Biochemist: What stands out about this target surface?

Structural biologist: A tryptophan on a helix, sitting beside greasy residues, with several acidic side chains nearby. The target is NADH dehydrogenase [ubiquinone] 1 alpha subcomplex subunit 5, from Theria, an accessory subunit of mitochondrial complex I. The binder is a nanobody.

Biochemist: Here are the two chains, numbered sequentially from the first residue shown.

Target sequence: MAGVLKKTTGLVGLAVCETPRERLRLLYSKILDALEFMPSNAAYRKYTEQITNERLNVVKEETDLQKLEDKLQAGQLEEVILQAENELSLARKMLTWKPWEPLVEEPPANQWKWPL

Starting nanobody sequence: QVQLVETGGGLVQAGGSLRLSCAASGRASNILFMAWFRQAPGTEREFVALITKDGRTFYADSVKGRFVISRDNDKNMAYLQMNSLKSEDTAIYYCGAMKMRTYDDYSDDGGNIYWGQGTQVTVSS

Co-folded model of the target and the binder:
């Protein structure tokens, strides 16, 4: 495994990806493609499109894998790949369910409560 | 294997409120989202609301502004606060959940949704 960032992720069931930038570019592109089928004012599309574009831009601009991990601040790149795969799954479910809500001008105070 | 149990349904007057609860048990760690659907007699199951593990919420247009979904990660619970209820809200309400793939769990349900048995909500005019 010479020439890759690491030999193992240290996590059971999570193998090192030899091409994590290309995998992420593909996954983020697929998410954006799915979002294009949603109305432009759908809340899910607006929020997810913003975050996905921001991360895609970082992936496109940062070629150093360690710096990329540091900038994304979401764990190892292989963990970020899992997060992107899970988001793609959600986006495809949302396309099936079509919950399309307009952009909320002033949401209820408790709409974004975080029960951690 | 995730098991979901809904509670909190019942009879309520139009304009009233109810709070539904959904308890997840079994292998309930790492749930990507929990959601509420509803089905009235003679209709297809309708999406109501969804909350992701990271707390993002999404609603069907028909309930936006009246319903609030929330989640208690410590208890593996999702809640649906239903306000300003209308007769059109009468339905069986189902809780659904989908697990996320994680590095700790090789089990991947392939995007399957776990469903509860449902709880009846009846809104009288």
């Amino acid at each position: 495994m010479a020439g890759v960032l690491k030999k193992t992720t240290g996590l059971v069931g999570l193998a090192v990806c030899e091409t994590p930038r290309e995998r992420l570019r593909l996954l983020y592109s697929k998410i954006l493609d799915a979002l294009e089928f949603m109305p432009s004012n759908a809340a899910y599309r607006k929020y997810t499109e913003q975050i996905t574009n921001e991360r895609l831009n970082v992936v496109k601009e940062e070629t150093d894998l360690q710096k990329l991990e540091d900038k994304l601040q979401a764990g190892q790149l292989e963990e970020v790949i899992l997060q992107a795969e899970n988001e793609l799954s959600l986006a495809r479910k949302m396309l099936t369910w079509k919950p399309w809500e307009p952009l909320v001008e002033e949401p209820p105070a408790n709409q974004w409560k975080w029960p951690l | 294997q995730v098991q979901l149990v809904e509670t909190g349904g019942g009879l309520v007057q139009a304009g009233g409120s109810l709070r539904l609860s959904c308890a997840a048990s079994g292998r309930a760690s790492n749930i990507l989202f929990m959601a509420w659907f509803r089905q009235a007699p003679g209709t297809e199951r309708e999406f109501v609301a969804l909350i992701t593990k990271d707390g993002r919420t999404f609603y069907a247009d028909s309930v936006k502004g009246r319903f609030v979904i929330s989640r208690d990660n410590d208890k593996n619970m999702a809640y649906l606060q239903m306000n300003s209820l209308k007769s059109e809200d009468t339905a069986i309400y189902y809780c659904g959940a989908m697990k996320m793939r994680t590095y700790d769990d090789y089990s991947d349900d392939g995007g399957n949704i776990y469903w509860g048995q449902g709880t009846q909500v009846t809104v009288s005019s």

Structural biologist: That tryptophan is target W97. In the starting model, binder F33, F37, F47, L50 and I113 all pack on it. Binder R56 forms a salt bridge with target E87, and R101 forms one with E85. Everything here is computed, structures and outcomes alike: none of these proteins has been made, and no binding has been measured.

Biochemist: Then the starting design is our first template. Take L50E. L50 is in CDR2 and packs on target L90 and W97. Is the L50E variant a stronger or weaker binder than the template?

Structural biologist: Weaker, by a wide predicted margin, so the template stays. The model gives no reliable placement for E50, so its contacts can't be read. The likely problem is a negative charge placed where the surface is hydrophobic.

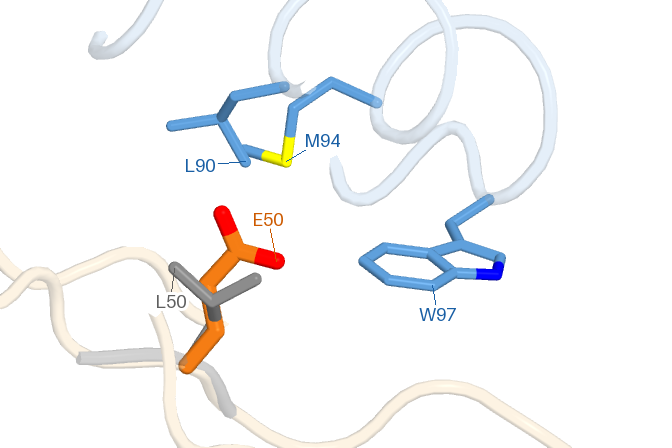
Close-up of L50E laid onto the template's pose, with the old side chain in gray, the new one in orange and target residues L90, M94 and W97 in blue. Throughout, dashed lines are the polar contacts of just the one model drawn; a bond that most other predictions lack is treated as absent in the text.

Biochemist: Next, T52A, also in CDR2. T52 makes only slight contact with target L90. Is it correct to say that T52A outperforms the template in binding the target?

Structural biologist: Incorrect; predicted performance is on par, and the template is kept. A52 has no lasting contact. Elsewhere in the model, binder Y106 gains packing on L82 and a hydrogen bond to E85, and I113 packs on K93. Those extra contacts bring no predicted gain, and the model doesn't show why.

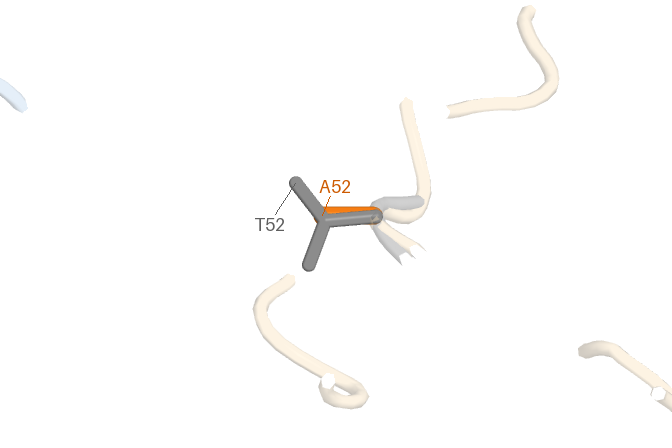
Close-up of T52A, with the old binder laid onto the new pose and no target residue near enough to be drawn.

Biochemist: Now a double mutation in CDR3, R101E + Y106N. R101 packs on L82, pairs with E85 and makes a hydrogen bond to N86 through its own backbone. Y106 packs on V12 and G13, and its side chain bonds to the backbone of G13. How does the pair affect the binder?

Structural biologist: It probably underperforms the template, and heavily, so nothing is carried forward. Neither new residue is placed with confidence. R101E would set an acid facing target E85, and that repulsion is a plausible cause, though the share due to Y106N can't be separated.

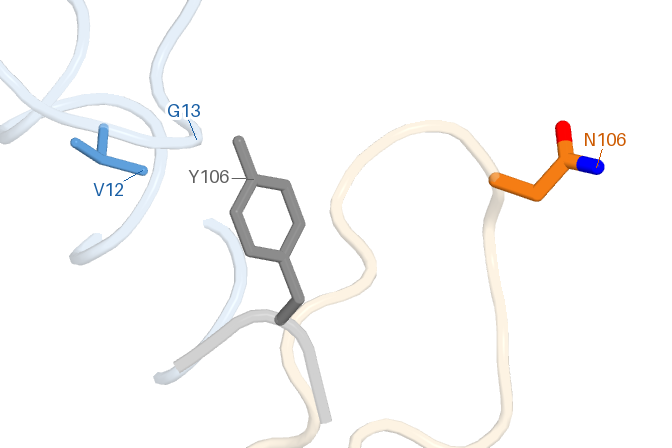
Close-up of Y106N laid onto the template's pose, with target residues V12 and G13.

Biochemist: Consider L50M + M98E. L50 lies on L90 and W97, while M98, in CDR3, has only light contact with S89 and K93. Would this design be preferred over the template?

Structural biologist: No; neither is predicted to bind better, and the template remains. M50 packs on M94 and W97, so the hydrophobic character survives. E98 gains a hydrogen bond to S89 and a salt bridge with K93, and T52 packs on L90. The new charge pair looks favorable, yet the prediction shows no net benefit.

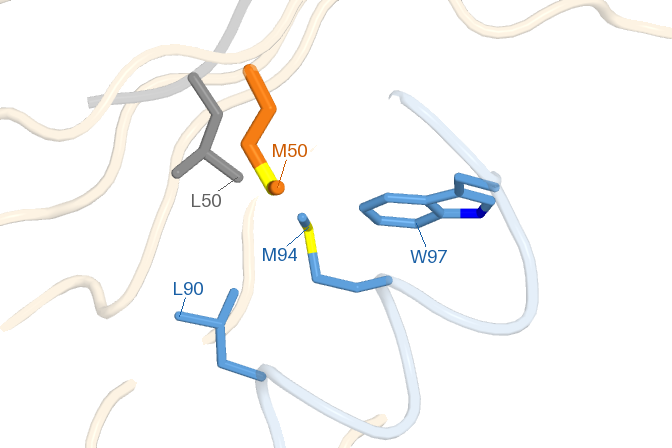
Close-up of L50M, with target residues L90, M94 and W97.

Biochemist: R56Y + Y103V next. R56, in CDR2, holds the salt bridge with E87. Y103, in CDR3, packs on L11 and L14. Stronger or weaker than the template?

Structural biologist: Much weaker, according to the prediction, and the template is unchanged. Neither replacement has a trustworthy position. R56Y gives up the positive charge opposite E87, and Y103V shrinks a hydrophobic side chain. Either could matter; the pair doesn't tell us which.

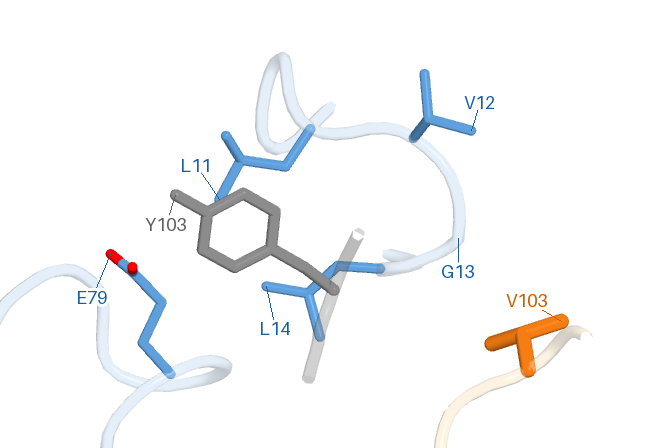
Close-up of Y103V laid onto the template's pose, with target residues L11, V12, G13, L14 and E79.

Biochemist: What about R56H + F58K? R56 again pairs with E87, and F58, also in CDR2, packs on Y44 and M94. Does this design outperform the template?

Structural biologist: Incorrect; it is expected to underperform by a large margin, and the template stays. No dependable contacts are available for H56 or K58. F58K puts a charged side chain where an aromatic one met a largely hydrophobic patch, which probably hurts, but R56H may contribute too.

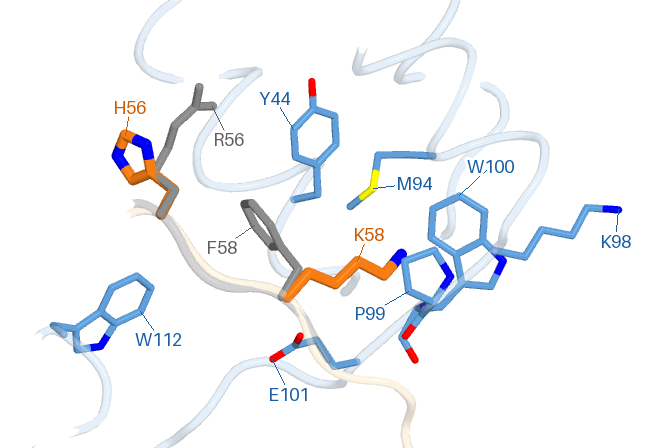
Close-up of R56H and F58K laid onto the template's pose, with target residues including Y44, M94, P99 and W100.

Biochemist: Moving to CDR1: L32K + F33V. L32 packs on N86, and F33 packs on L90 and W97. How does this compare with the template?

Structural biologist: It probably underperforms, though less drastically than the last design, so the template holds. The model can't place either residue confidently. F33V removes an aromatic ring that lay against W97, a reasonable suspect, but L32K came with it.

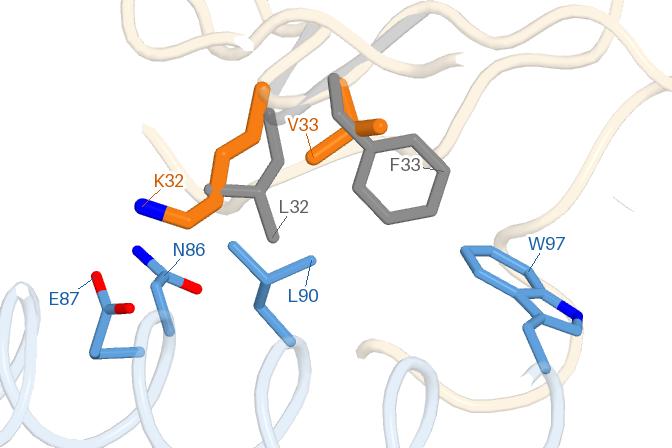
Close-up of L32K and F33V laid onto the template's pose, with target residues N86, E87, L90 and W97.

Biochemist: Then F33Y + Y103I. F33 touches L90 and W97, and Y103 touches L11 and L14. Would you prefer this design for engaging the target?

Structural biologist: No, the template is predicted to bind better and is retained. Y33 keeps both of F33's contacts. I103 moves to E78, E79 and L82 as the whole pose shifts, and R56 picks up packing on Y47. The listed contacts don't account for the weaker prediction.

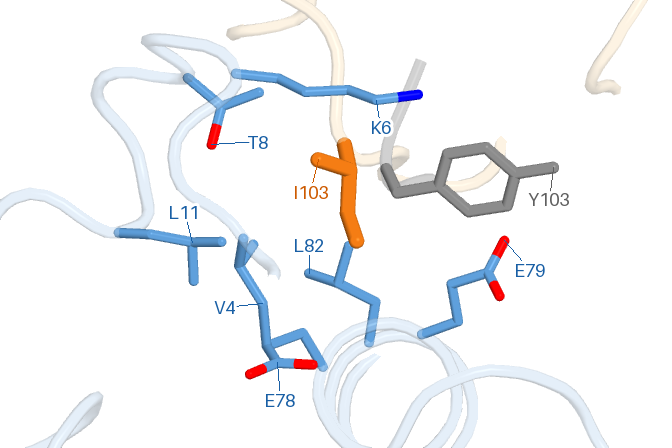
Close-up of Y103I, with the old binder laid onto the new pose and target residues including L11, E78, E79 and L82.

Biochemist: Back to R101 and Y106, this time as R101P + Y106H. R101 has its packing on L82, the E85 salt bridge and the backbone bond to N86; Y106 has V12 and G13. Stronger or weaker?

Structural biologist: Weaker again, with a large predicted drop, and the template doesn't change. Both new residues lack a confident placement. Proline carries no charge to pair with E85, which may explain part of the loss. Y106H can't be judged separately.

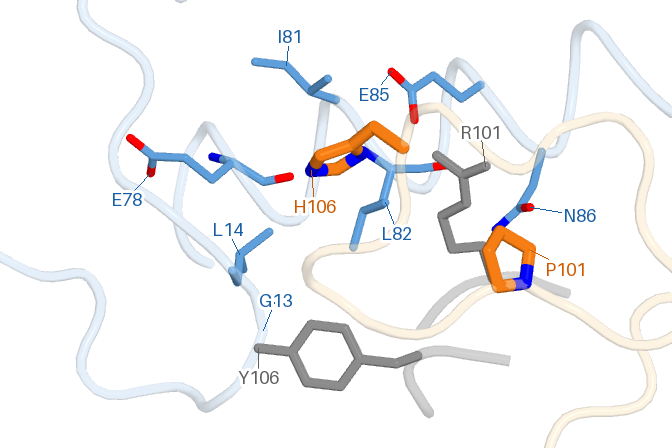
Close-up of R101P and Y106H laid onto the template's pose, with target residues including G13, L14, L82, E85 and N86.

Biochemist: L50N + R101K: L50 packs on L90 and W97, and R101 makes the contacts you just heard. The lysine at least keeps the positive charge. Is it correct that this design outperforms the template?

Structural biologist: Incorrect; it is predicted to do far worse, so the template stands. No reliable contacts are modelled for N50 or K101. A polar asparagine facing L90 and W97 is a likely weakness, but this design alone can't clear or blame the lysine.

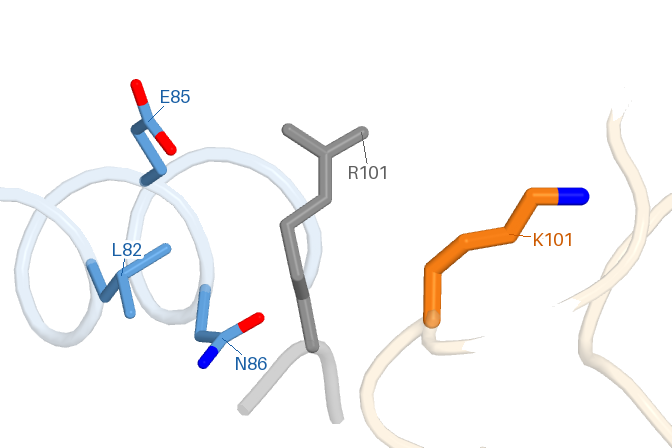
Close-up of R101K laid onto the template's pose, with target residues L82, E85 and N86.

Biochemist: Now Y59P + Y103L. Y59, in CDR2, makes a hydrogen bond to E101 through its backbone, and Y103 packs on L11 and L14. What is the effect?

Structural biologist: It probably outperforms the template, and both mutations are carried forward. P59 loses the E101 bond and only grazes P99. L103 packs on E78, E79 and L82 in a shifted pose, and Y106 now packs on L82. More hydrophobic contact around L82 may help, but the gain belongs to the pair.

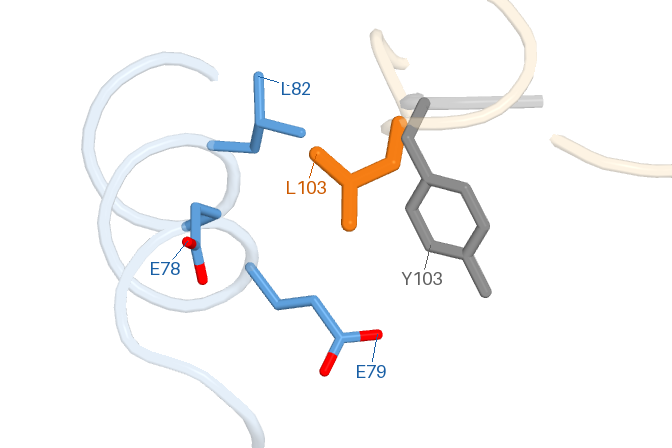
Close-up of Y103L, with the old binder laid onto the new pose and target residues E78, E79 and L82.

Biochemist: With P59 and L103 in the template, take R101K + G111D. R101 still has L82, E85 and N86, and G111, in CDR3, makes a backbone hydrogen bond to K93. Would this design be preferred?

Structural biologist: No; neither is predicted to bind better, so the template stays put. K101 keeps the backbone bond to N86 but not the L82 packing or the E85 salt bridge. D111 keeps the K93 backbone bond and adds a hydrogen bond to S89. The pose shifts, and gains and losses may simply offset.

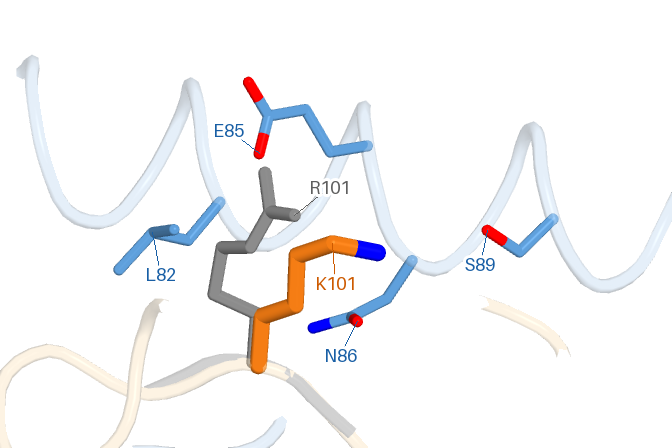
Close-up of R101K, with the old binder laid onto the new pose and target residues L82, E85, N86 and S89.

Biochemist: T52S + Y106W. T52 has that slight contact with L90, and Y106 now packs on L82. Stronger or weaker than the template?

Structural biologist: Weaker, and the predicted loss is large. The template is kept. Neither S52 nor W106 is confidently placed. Tryptophan is hydrophobic enough for L82, so size is the more plausible objection: it may be too bulky there. That remains a guess, since T52S was changed too.

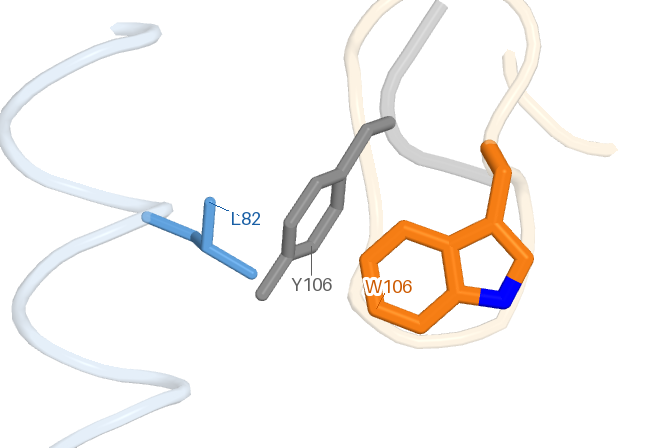
Close-up of Y106W laid onto the template's pose, with target residue L82.

Biochemist: L32H + F58V next. L32 packs on N86, and F58 on Y44 and M94. Does this design outperform the template?

Structural biologist: Incorrect; it is predicted to underperform, and the template is unaltered. H32 packs on L90, V58 reaches Y44, M94 and P99, and F33 adds K93. But the pose shifts, and R101 loses its salt bridge with E85. That lost charge pair may outweigh the gains.

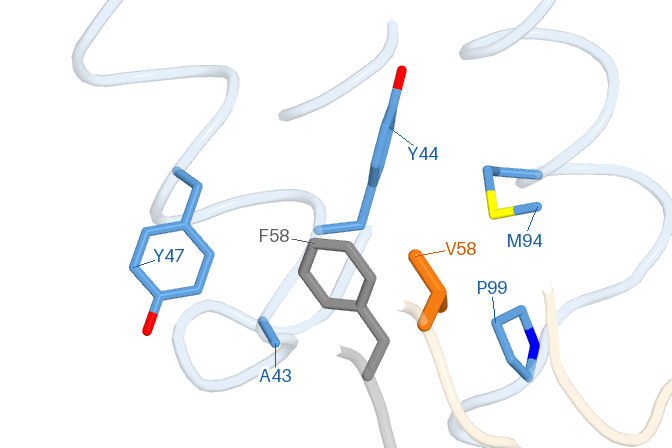
Close-up of F58V, with target residues A43, Y44, Y47, M94 and P99.

Biochemist: R56K + P59V keeps a positive charge at position 56. R56 pairs with E87, while P59 only grazes P99. How does the design fare?

Structural biologist: It probably underperforms the template by a wide margin, so neither mutation is adopted. K56 packs on Y47 without the E87 salt bridge, and V59 still only skims P99. I113 gains K93, but R101 loses E85. Two missing charge pairs offer a plausible explanation.

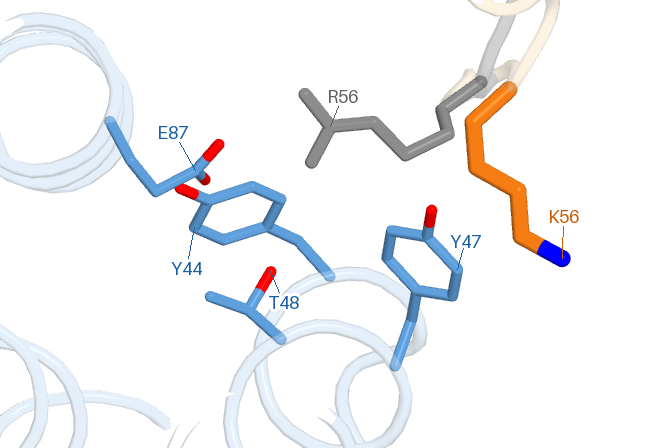
Close-up of R56K, with target residues Y44, Y47, T48 and E87.

Biochemist: F58I on its own, then. F58 packs on Y44 and M94. Would F58I be preferred?

Structural biologist: No, the template is predicted to bind better and remains. I58 touches Y44, M94 and P99, so local contact isn't lost. Elsewhere, R101 loses its salt bridge with E85, L103 leaves E79, and Y106 trades L82 for E85. Losing the aromatic ring may be what costs binding, as the position itself still makes contact.

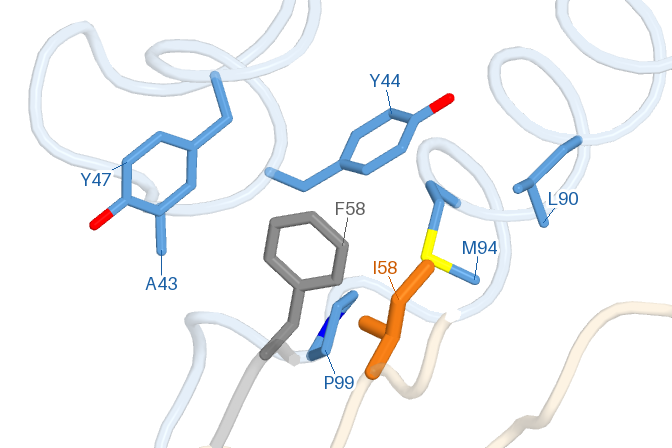
Close-up of F58I, with target residues including Y44, Y47, M94 and P99.

Biochemist: And R101K by itself? R101 packs on L82, pairs with E85 and bonds to N86 through its backbone. Stronger or weaker?

Structural biologist: Stronger, by prediction, and K101 joins the template. It keeps all three contacts, and M100 gains packing on N86 as the pose shifts. Lysine preserves the charge that suits E85. Since R101K with G111D only matched this same template, G111D seems to cancel the benefit.

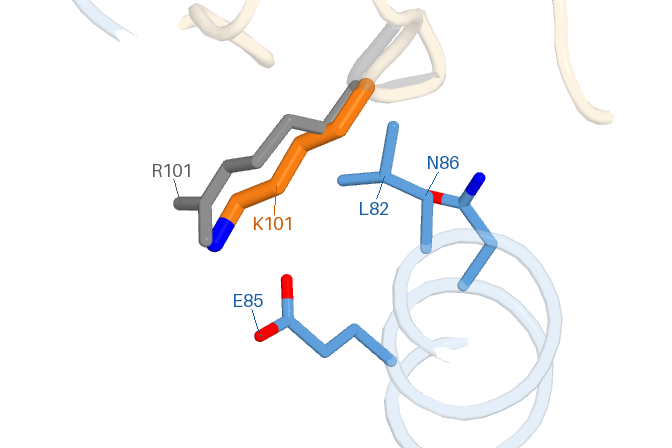
Close-up of R101K, with the old binder laid onto the new pose and target residues L82, E85 and N86.

Biochemist: On that template, L32F + F58W. L32 packs on N86, and F58 on Y44 and M94. Is it correct that this design outperforms it?

Structural biologist: Correct; it is predicted to outperform, and both mutations are carried forward. F32 packs on N86, E87 and L90. W58 covers A43, Y44, Y47 and M94. Larger aromatic surfaces probably help, though the two contributions aren't separated.

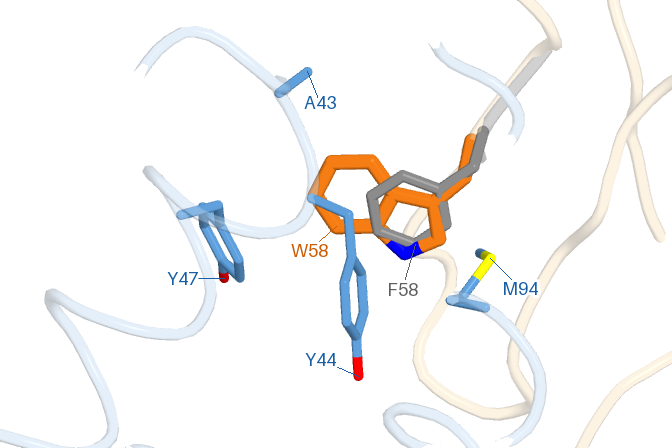
Close-up of F58W, with target residues A43, Y44, Y47 and M94.

Biochemist: So which design ends up best?

Structural biologist: This last one, carrying L32F, F58W, Y59P, R101K and Y103L. It is predicted to bind far better than the starting design, and its modelled interface is confident.

Final nanobody sequence: QVQLVETGGGLVQAGGSLRLSCAASGRASNIFFMAWFRQAPGTEREFVALITKDGRTWPADSVKGRFVISRDNDKNMAYLQMNSLKSEDTAIYYCGAMKMKTLDDYSDDGGNIYWGQGTQVTVSS

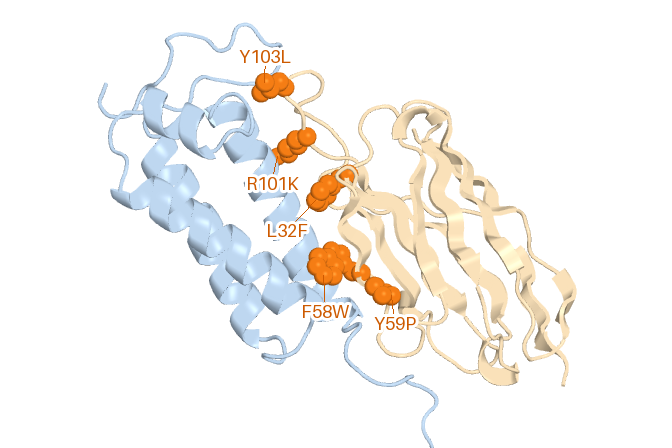
The whole final complex, with the target in pale blue, the binder in pale orange and the side chains that differ from the start as orange spheres.

Biochemist: What does this target want from a binder?

Structural biologist: The predictions favor a hydrophobic core over target L90, M94 and W97. Binder F33, F37, F47 and L50 supply it. Position 50 tolerates methionine, at least alongside M98E, but glutamate alone is strongly disfavored, and asparagine fares badly in a pair. Keep F33: the designs with valine or tyrosine there fall short, though each carries a second mutation.

Position 58 wants a large aromatic. Isoleucine alone is worse, and valine and lysine do poorly in pairs, while tryptophan appears in the best design. Phenylalanine at 32 shares that gain; lysine and histidine there belong to weaker pairs.

Biochemist: And the charged and CDR3 positions?

Structural biologist: Keep R56 opposite E87. Tyrosine, histidine and even lysine all sit in much weaker designs, though never alone. At 101, lysine is favored over arginine, while glutamate and proline appear only in poor pairs. The final model no longer lists the E85 salt bridge, but K101 still packs on L82 and keeps its backbone bond to N86.

Leucine suits position 103 near L82, judged together with Y59P; valine and isoleucine occur in weaker pairs. Leave Y106 alone, since asparagine, histidine and tryptophan all come with large predicted losses, again in pairs. Above all, avoid putting acids or polar groups against the hydrophobic core, and don't assume an added contact means stronger binding: T52A and M98E both come with new contacts and no predicted gain.